# Changing a nanobody against a Vibrio DUF2170 protein

The target is a DUF2170 family protein from Vibrio.

Target sequence: MSLTEINAFLNQCEHDWSVETHGESLSITNADGLTAIMVKSDSQILIETLLFPVSTVIDQAEFDNAIMYEQKALPLSGVAKTVVDQQPYYCAFGALSSKSIYENIALEVEVLFQNVQTILHFSHDFLNVSSH

Starting nanobody, numbered sequentially along the chain: QVQLVESGGGLVQAGDSLRLSCAASGRSTIILPAGWFRQAPGKERERVASISRDGDTTDYADSVKGRFTISRDNAKRTLYLQMNTLKPEDTAVYYCAAILLGEGEYWGQGTQVTVSS

Modelled complex:
Amino acid sequence: MSLTEINAFLNQCEHDWSVETHGESLSITNADGLTAIMVKSDSQILIETLLFPVSTVIDQAEFDNAIMYEQKALPLSGVAKTVVDQQPYYCAFGALSSKSIYENIALEVEVLFQNVQTILHFSHDFLNVSSH
Amino acid sequence: QVQLVESGGGLVQAGDSLRLSCAASGRSTIILPAGWFRQAPGKERERVASISRDGDTTDYADSVKGRFTISRDNAKRTLYLQMNTLKPEDTAVYYCAAILLGEGEYWGQGTQVTVSS
Repeated sequence: MSLTEINAFLNQCEHDWSVETHGESLSITNADGLTAIMVKSDSQILIETLLFPVSTVIDQAEFDNAIMYEQKALPLSGVAKTVVDQQPYYCAFGALSSKSIYENIALEVEVLFQNVQTILHFSHDFLNVSSH
Repeated sequence: QVQLVESGGGLVQAGDSLRLSCAASGRSTIILPAGWFRQAPGKERERVASISRDGDTTDYADSVKGRFTISRDNAKRTLYLQMNTLKPEDTAVYYCAAILLGEGEYWGQGTQVTVSS
């Protein structure tokens, strides 16, 4: 199953998503403007939404500990750090078998977008705009 | 390209009101926490007001409490600062700043507010 076939399926879903192919990845954007990036390897489909830089979190150690307790309650998703342009970011992600049926792939994307909203609400007290 | 753009600055007299706006542009422009900051000549930049993503939590510098109100319209991707009972001490360049989802912290270029006595 290829990213092209997944793209075709996701564009036919009734989720009002915009799906674009970018080299070896798909970009999936919902009506609220949330974006998920999907990559596929031989064994795994990984879907992630980039949240915010680690540097924007007031107390990283406290936030990381809180996330470790909370992420089991997120259906089908987790929270991790990833590096973008040499800067660490928090991301929400889901991981599926590369043998997943199309309906499970679409479900994972939908649930990931719902969980992003939950994570943003949870992160409320940990994010500040810094002055210089 | 993502940008924050302030508007609504100008020259007013003491006691007047002024409303600043800050609009986010670009794809995936979901604004997380945001704030207004100001810098007067010869002084360090200071926080004026901050607001959470859902608008439920606001915070203000002591010097503006009761006079200024921060708000946001998430559907329009816009932040506001209502400034009432302006004083000459409020004269500064006012900046909006926000954390934008998937992007990070962004600052506007600033808008001048000048309050004459």

All structures and binding outcomes here were predicted by a model, and none was measured in the lab.

## R53W

R53W, in the binder's CDR2, ranked worse than the starting design, which remained the incumbent. Arg53 had hydrogen bonded to the target's helical Gln117 and rested against Leu120. Tryptophan kept the Leu120 contact and reached the target's His121, but lost the hydrogen bond. In this setting, the extra packing apparently did not make up for it.

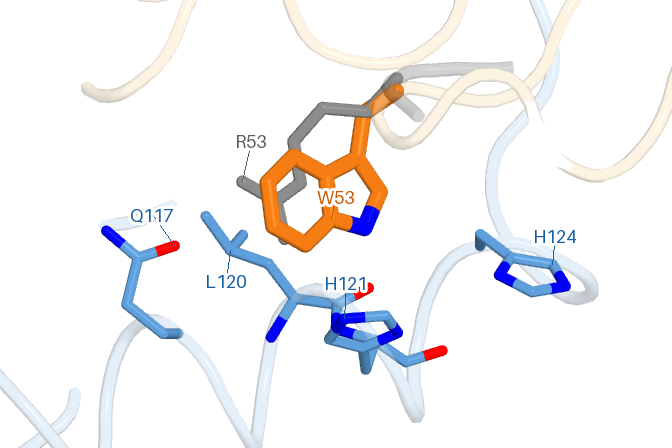
R53W beside target Gln117, Leu120, His121 and His124, with the old side chain gray, the new one orange and target residues blue. Each close-up shows one of several predicted models, with close polar atoms joined by dashes; only those that persist from model to model count as bonds in the text.

## P33M

P33M, in CDR1, left the ranking about level and was not kept. Proline had packed against the target's Leu127, whereas the flexible methionine only grazed His124, Leu127 and Val129. The binder's Leu32 picked up Leu127 and its Ala97 met Val129, while its Phe37 lost Ser130. These shifts may have canceled out.

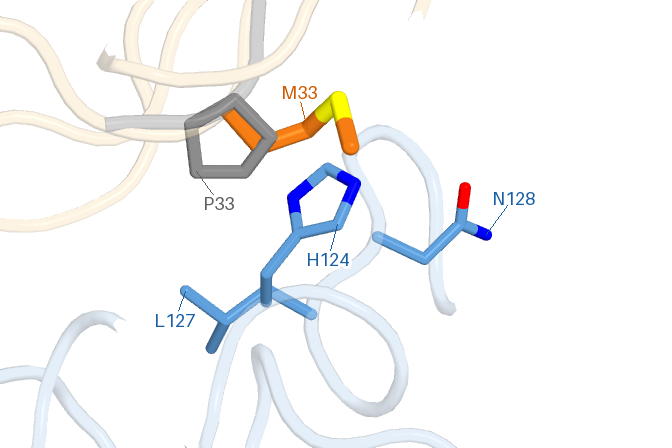
P33M with target His124, Leu127 and Asn128.

## P33Q+A97M+A98D

P33Q+A97M+A98D was computed to be highly unfavorable, and the model could not place the binder reliably. Pro33 had sat against the target's Leu127, and both CDR3 alanines had lain at the edge of its Val129. Added bulk or polarity may have suited this hydrophobic spot poorly, but no single change could be blamed.

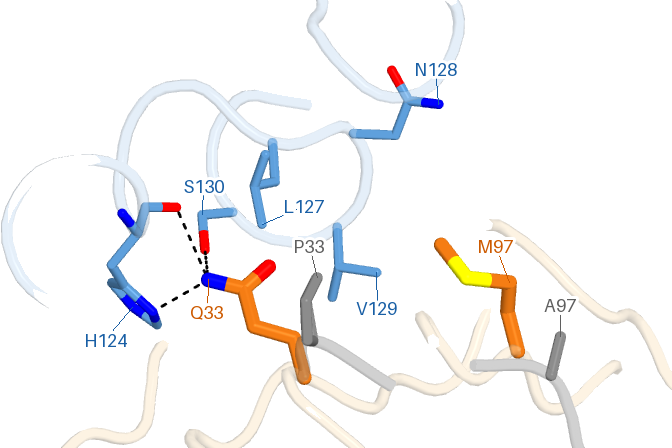
P33Q and A97M near target His124 and Leu127 through Ser130.

## R53W+T57R+E105Q

R53W+T57R+E105Q ranked better and became the incumbent. Trp53 again traded the target's Gln117 for His121. Also in CDR2, Arg57 replaced threonine's hydrogen bond to the target's His124 with packing, and reached far enough to form a salt bridge with Asp125. In CDR3, Gln105 kept glutamate's contact with the target's Val129 and its hydrogen bond to the Ser130 backbone, but lost the one to that serine's side chain.

Elsewhere, the binder's Ser50 and Asp54 gained hydrogen bonds to Asn128 and His124, respectively, while its Leu101 left Leu120. Since R53W alone had ranked worse, the gain presumably depended on one or both of its companions.

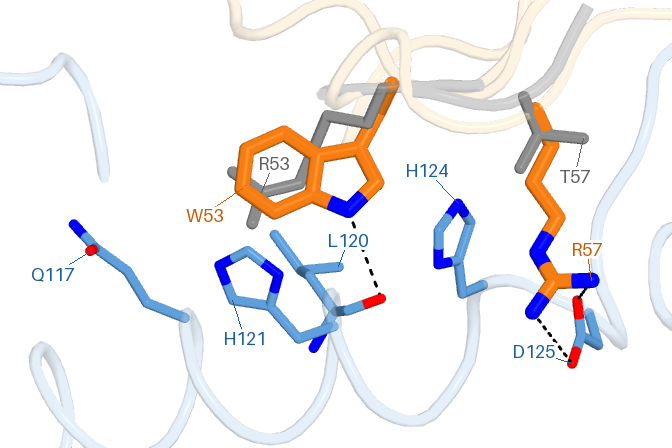
R53W and T57R with target Gln117, Leu120, His121, His124 and Asp125.

## A34M

On the new incumbent, A34M ranked far worse and yielded no dependable binding pose. This CDR1 alanine had only brushed the target's Val129, so there was little contact to lose. Methionine may have been hard to accommodate among the neighboring side chains as they then stood.

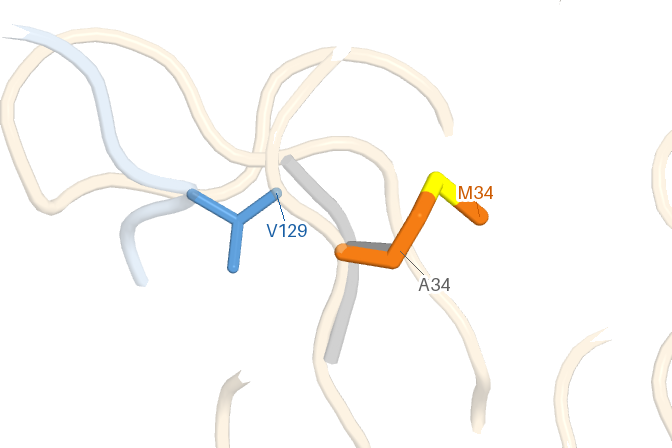
A34M laid onto the earlier design's pose, next to target Val129.

## I30S+L32Y+S52L

The model judged I30S+L32Y+S52L unfavorable. In CDR1, Ile30 had packed against the target's Leu34, and Leu32 against Leu120 and Leu127. Ser30 merely skimmed the target's Asp32, and Tyr32 found no lasting partner. In CDR2, Leu52 lay against the target's His121 and His124, where serine had made only slight contact.

The binder shifted, gaining hydrogen bonds to the backbone of the target's Ser130 and Ser131 but losing Phe37's packing there. Giving up the hydrophobic CDR1 contacts plausibly cost more than the new ones returned.

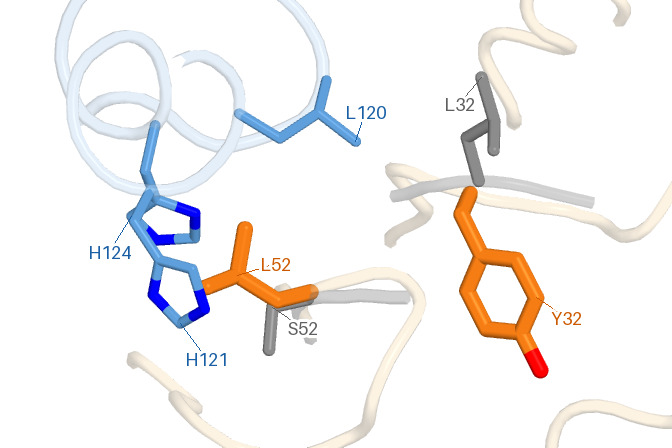
S52L and L32Y near target Leu120, His121 and His124, with the old binder laid onto the new pose.

## I30Y+G35K+E103I

With I30Y+G35K+E103I, the design ranked much worse and its placement became uncertain. The binder's Ile30 had met the target's Leu34, Gly35 had lain close to Val129, and Glu103 had made a backbone hydrogen bond to Tyr89. A long, charged lysine in place of glycine could have crowded the interface, though either other change might have been responsible.

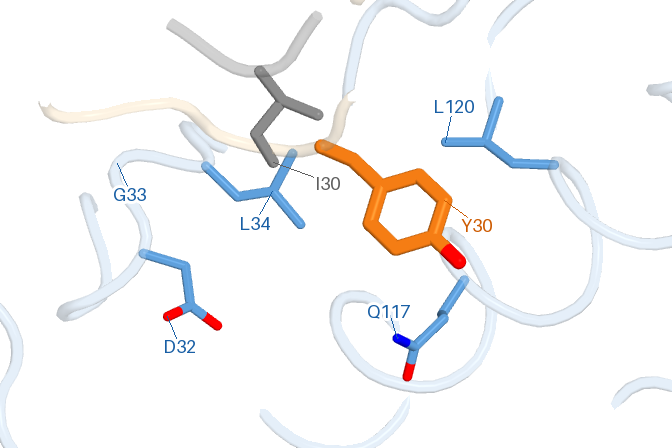
I30Y with target Asp32, Gly33, Leu34, Gln117 and Leu120.

## D54A

D54A, in CDR2, ranked worse. Aspartate had hydrogen bonded to the target's His124, while alanine, short and nonpolar, made no consistent contact. The result suggested that a polar side chain was useful beside this histidine.

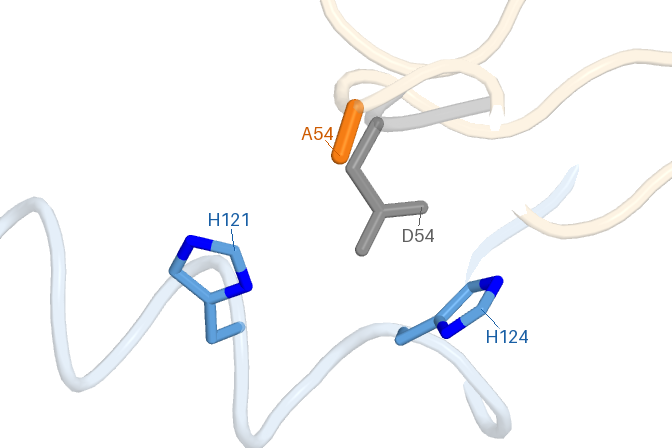
D54A with target His121 and His124.

## A34Y+E103I+Q105D

A34Y+E103I+Q105D came out strongly unfavorable, with no trustworthy model of the complex. Tyrosine added a large ring where the binder's Ala34 had skirted Val129. Aspartate shortened and charged the side chain at binder position 105, which had engaged Val129 and Ser130. E103I again altered the residue bonded to the target's Tyr89, but was never tested alone, so its share remained unclear.

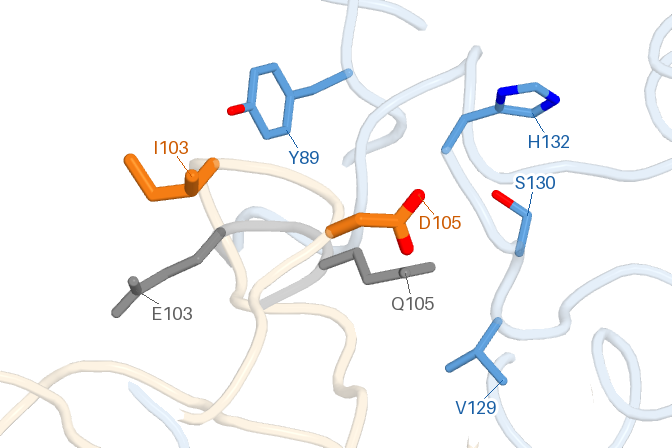
Q105D and E103I laid onto the earlier design's pose, with target Tyr89, Val129, Ser130 and His132.

## W53L

W53L ranked about the same, so tryptophan stayed. Leucine held on to the target's Leu120 but no longer reached His121. The binder's Leu101 regained Leu120, perhaps offsetting the loss of Asp54's hydrogen bond to His124 and Ile99's contact with Leu127. A smaller hydrophobic side chain seemed sufficient here.

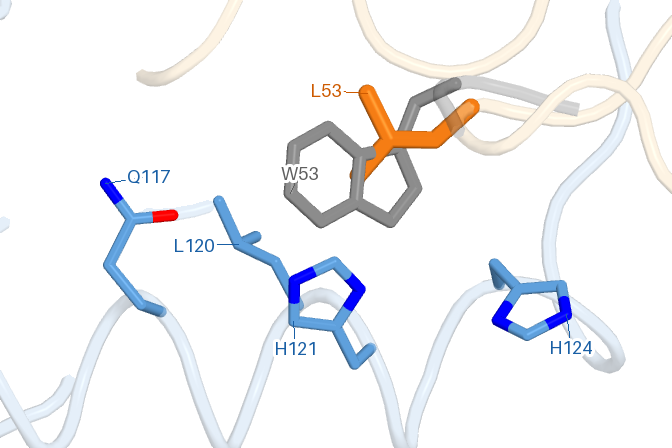
W53L with target Gln117, Leu120, His121 and His124.

## P33M+A34M+I99V

P33M+A34M+I99V was computed to be favorable and took over as the incumbent. Met33 packed against the target's Leu127 and Asn128, as proline had in the previous incumbent, and Met34 stayed at the fringe of Val129. In CDR3, the smaller Val99 kept the target's Thr56 and Val129 but released Leu127. The binder's Leu32 gained Phe52 and its Trp53 gained His124, while Arg57's salt bridge with Asp125 gave way to simple packing.

Individually, P33M had been neutral in the starting design and A34M very unfavorable. Trimming position 99 may have made room for the methionines, although no variant isolated that effect.

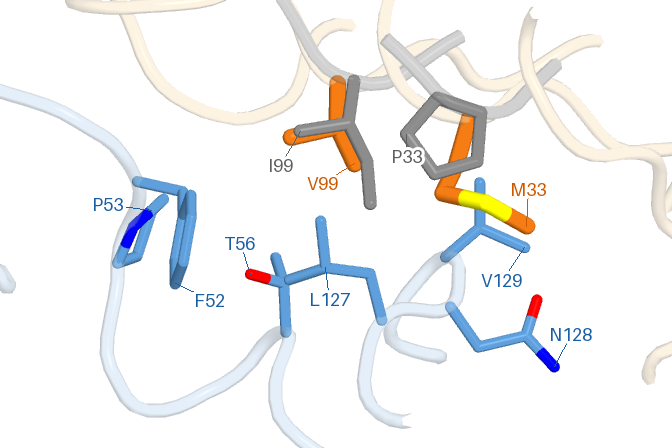
I99V and P33M with target Phe52, Pro53, Thr56, Leu127, Asn128 and Val129.

## L100F

L100F, in CDR3, ranked better and was carried forward. Like leucine, phenylalanine hardly met the target's Leu51, so its own contacts did not explain the gain. Elsewhere, the binder's Trp53 reached Leu127, Asp54 packed against His124 and Leu101 added Val116, while Arg57 left Asp125. The ring may have helped indirectly by adjusting how the loops sat.

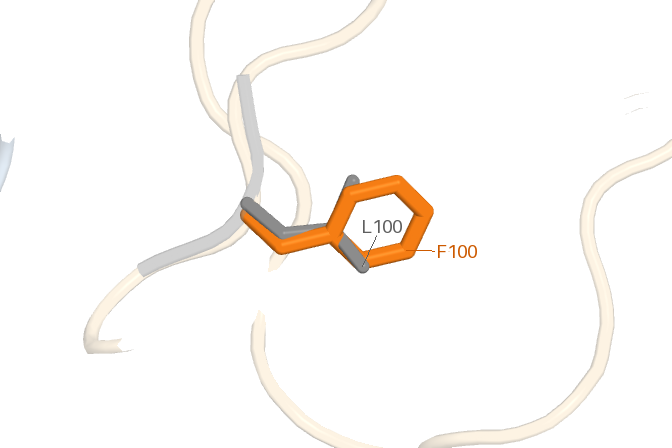
L100F, with no target residue near enough to be drawn.

## T29I+V99F+L101Y

T29I+V99F+L101Y ranked far below the incumbent, and the model settled on no reliable pose. Thr29 in CDR1 had been peripheral, near the target's Asp32 and Gly33. In CDR3, Val99 had fitted against Thr56 and Val129, and Leu101 against a hydrophobic patch of Leu34, Leu51, Val116 and Leu120. Aromatic rings may have overfilled these sites, but the changes could not be separated.

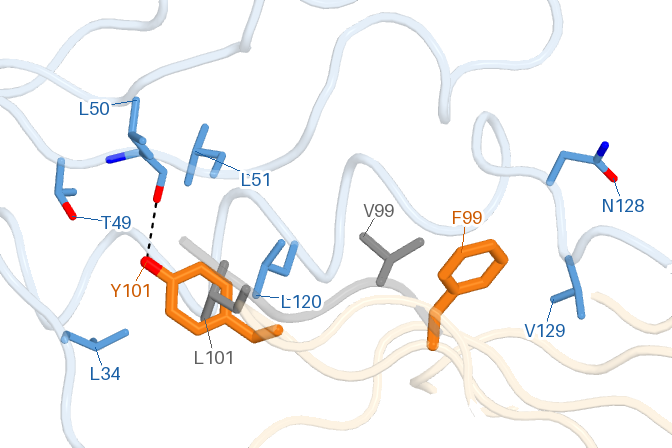
L101Y and V99F with target Leu34, Thr49, Leu50, Leu51, Leu120, Asn128 and Val129.

## Q105T

The computed effect of Q105T was sharply unfavorable. Glutamine had packed along the target's Val129 and Ser130 and hydrogen bonded to the Ser130 backbone. The shorter, branched threonine lost all of this and only glanced off Thr56. The binder's Trp53 also lost Leu120, His124 and Leu127, suggesting that glutamine's reach helped steady the wider interface.

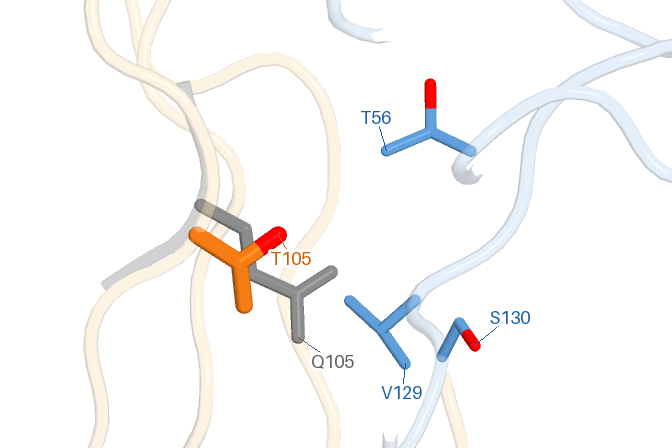
Q105T with target Thr56, Val129 and Ser130.

## S50N+L101F+G102D

S50N+L101F+G102D ranked far worse. In CDR2, Asn50 preserved serine's hydrogen bond to the target's Asn128. In CDR3, Phe101 kept leucine's hydrophobic partners, Asp102 kept glycine's backbone pairing with the target's Leu51, and both added Leu50. However, the binder's Asp54 lost its packing on His124, Asp59 its hydrogen bond to Asn128, and Ala97 its contact with Val129. A charge beside the target's Leu50 may have been costly, but the contacts did not fully explain so large a drop.

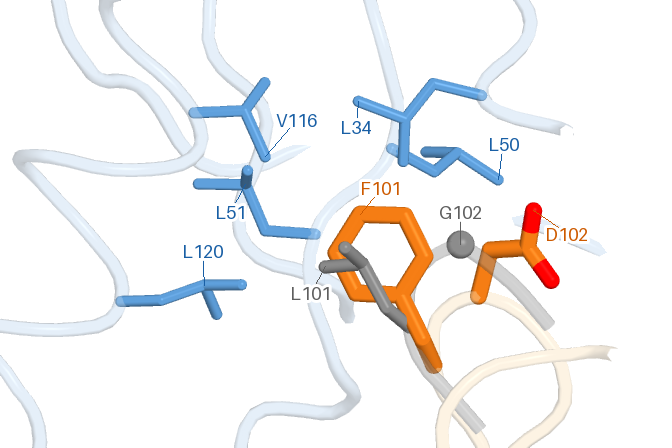
L101F and G102D with target Leu34, Leu50, Leu51, Val116 and Leu120.

## The final design

The best design carried P33M+A34M+R53W+T57R+I99V+L100F+E105Q. It ranked far better than the start, and its interface was predicted with confidence.

Final sequence: QVQLVESGGGLVQAGDSLRLSCAASGRSTIILMMGWFRQAPGKERERVASISWDGDRTDYADSVKGRFTISRDNAKRTLYLQMNTLKPEDTAVYYCAAVFLGEGQYWGQGTQVTVSS

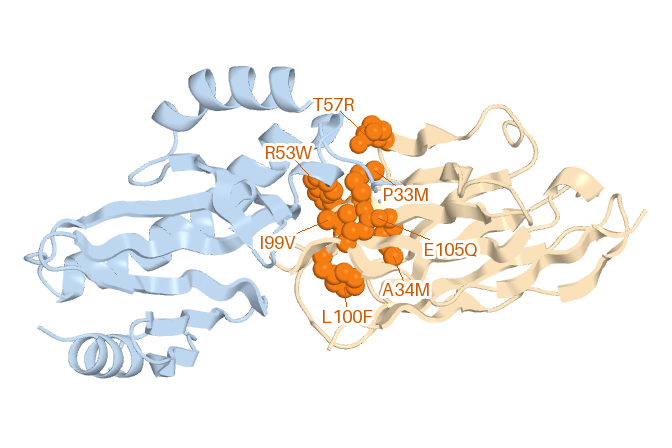
The whole final complex, with the target pale blue, the binder pale orange and side chains that differ from the start as orange spheres.

## What this target wants

The predictions favored hydrophobic coverage of the target's Leu34, Leu51, Phe52, Val116, Leu120 and Leu127, supplied by the binder's Leu32, Met33, Trp53 and Leu101. Position 53 accepted leucine about as well as tryptophan. Beside these, the backbones of the binder's Gly102 and Glu103 bonded to the target's Leu51 and Tyr89.

Polar side chains suited the target's His124 and Asn128: binder Ser52 and Asp54 for the former, Ser50 and Asp59 for the latter. The binder's Arg57 ended up bonded to the Leu127 backbone, and its earlier salt bridge appeared dispensable. Along the target's Val129 to Ser131, the favored arrangement was small Ala97 and Val99, aromatic framework Phe37 and Trp107, and a long polar side chain at binder position 105. Phenylalanine was preferred to leucine at position 100, despite little direct contact.

The predictions argued most directly against shortening the binder's Gln105, stripping the polar group from Asp54, or enlarging Ala34 on its own. Variants that put charge at binder positions 35, 98 or 102, or rings at 30, 32, 99 or 101, also ranked worse, though always alongside other changes.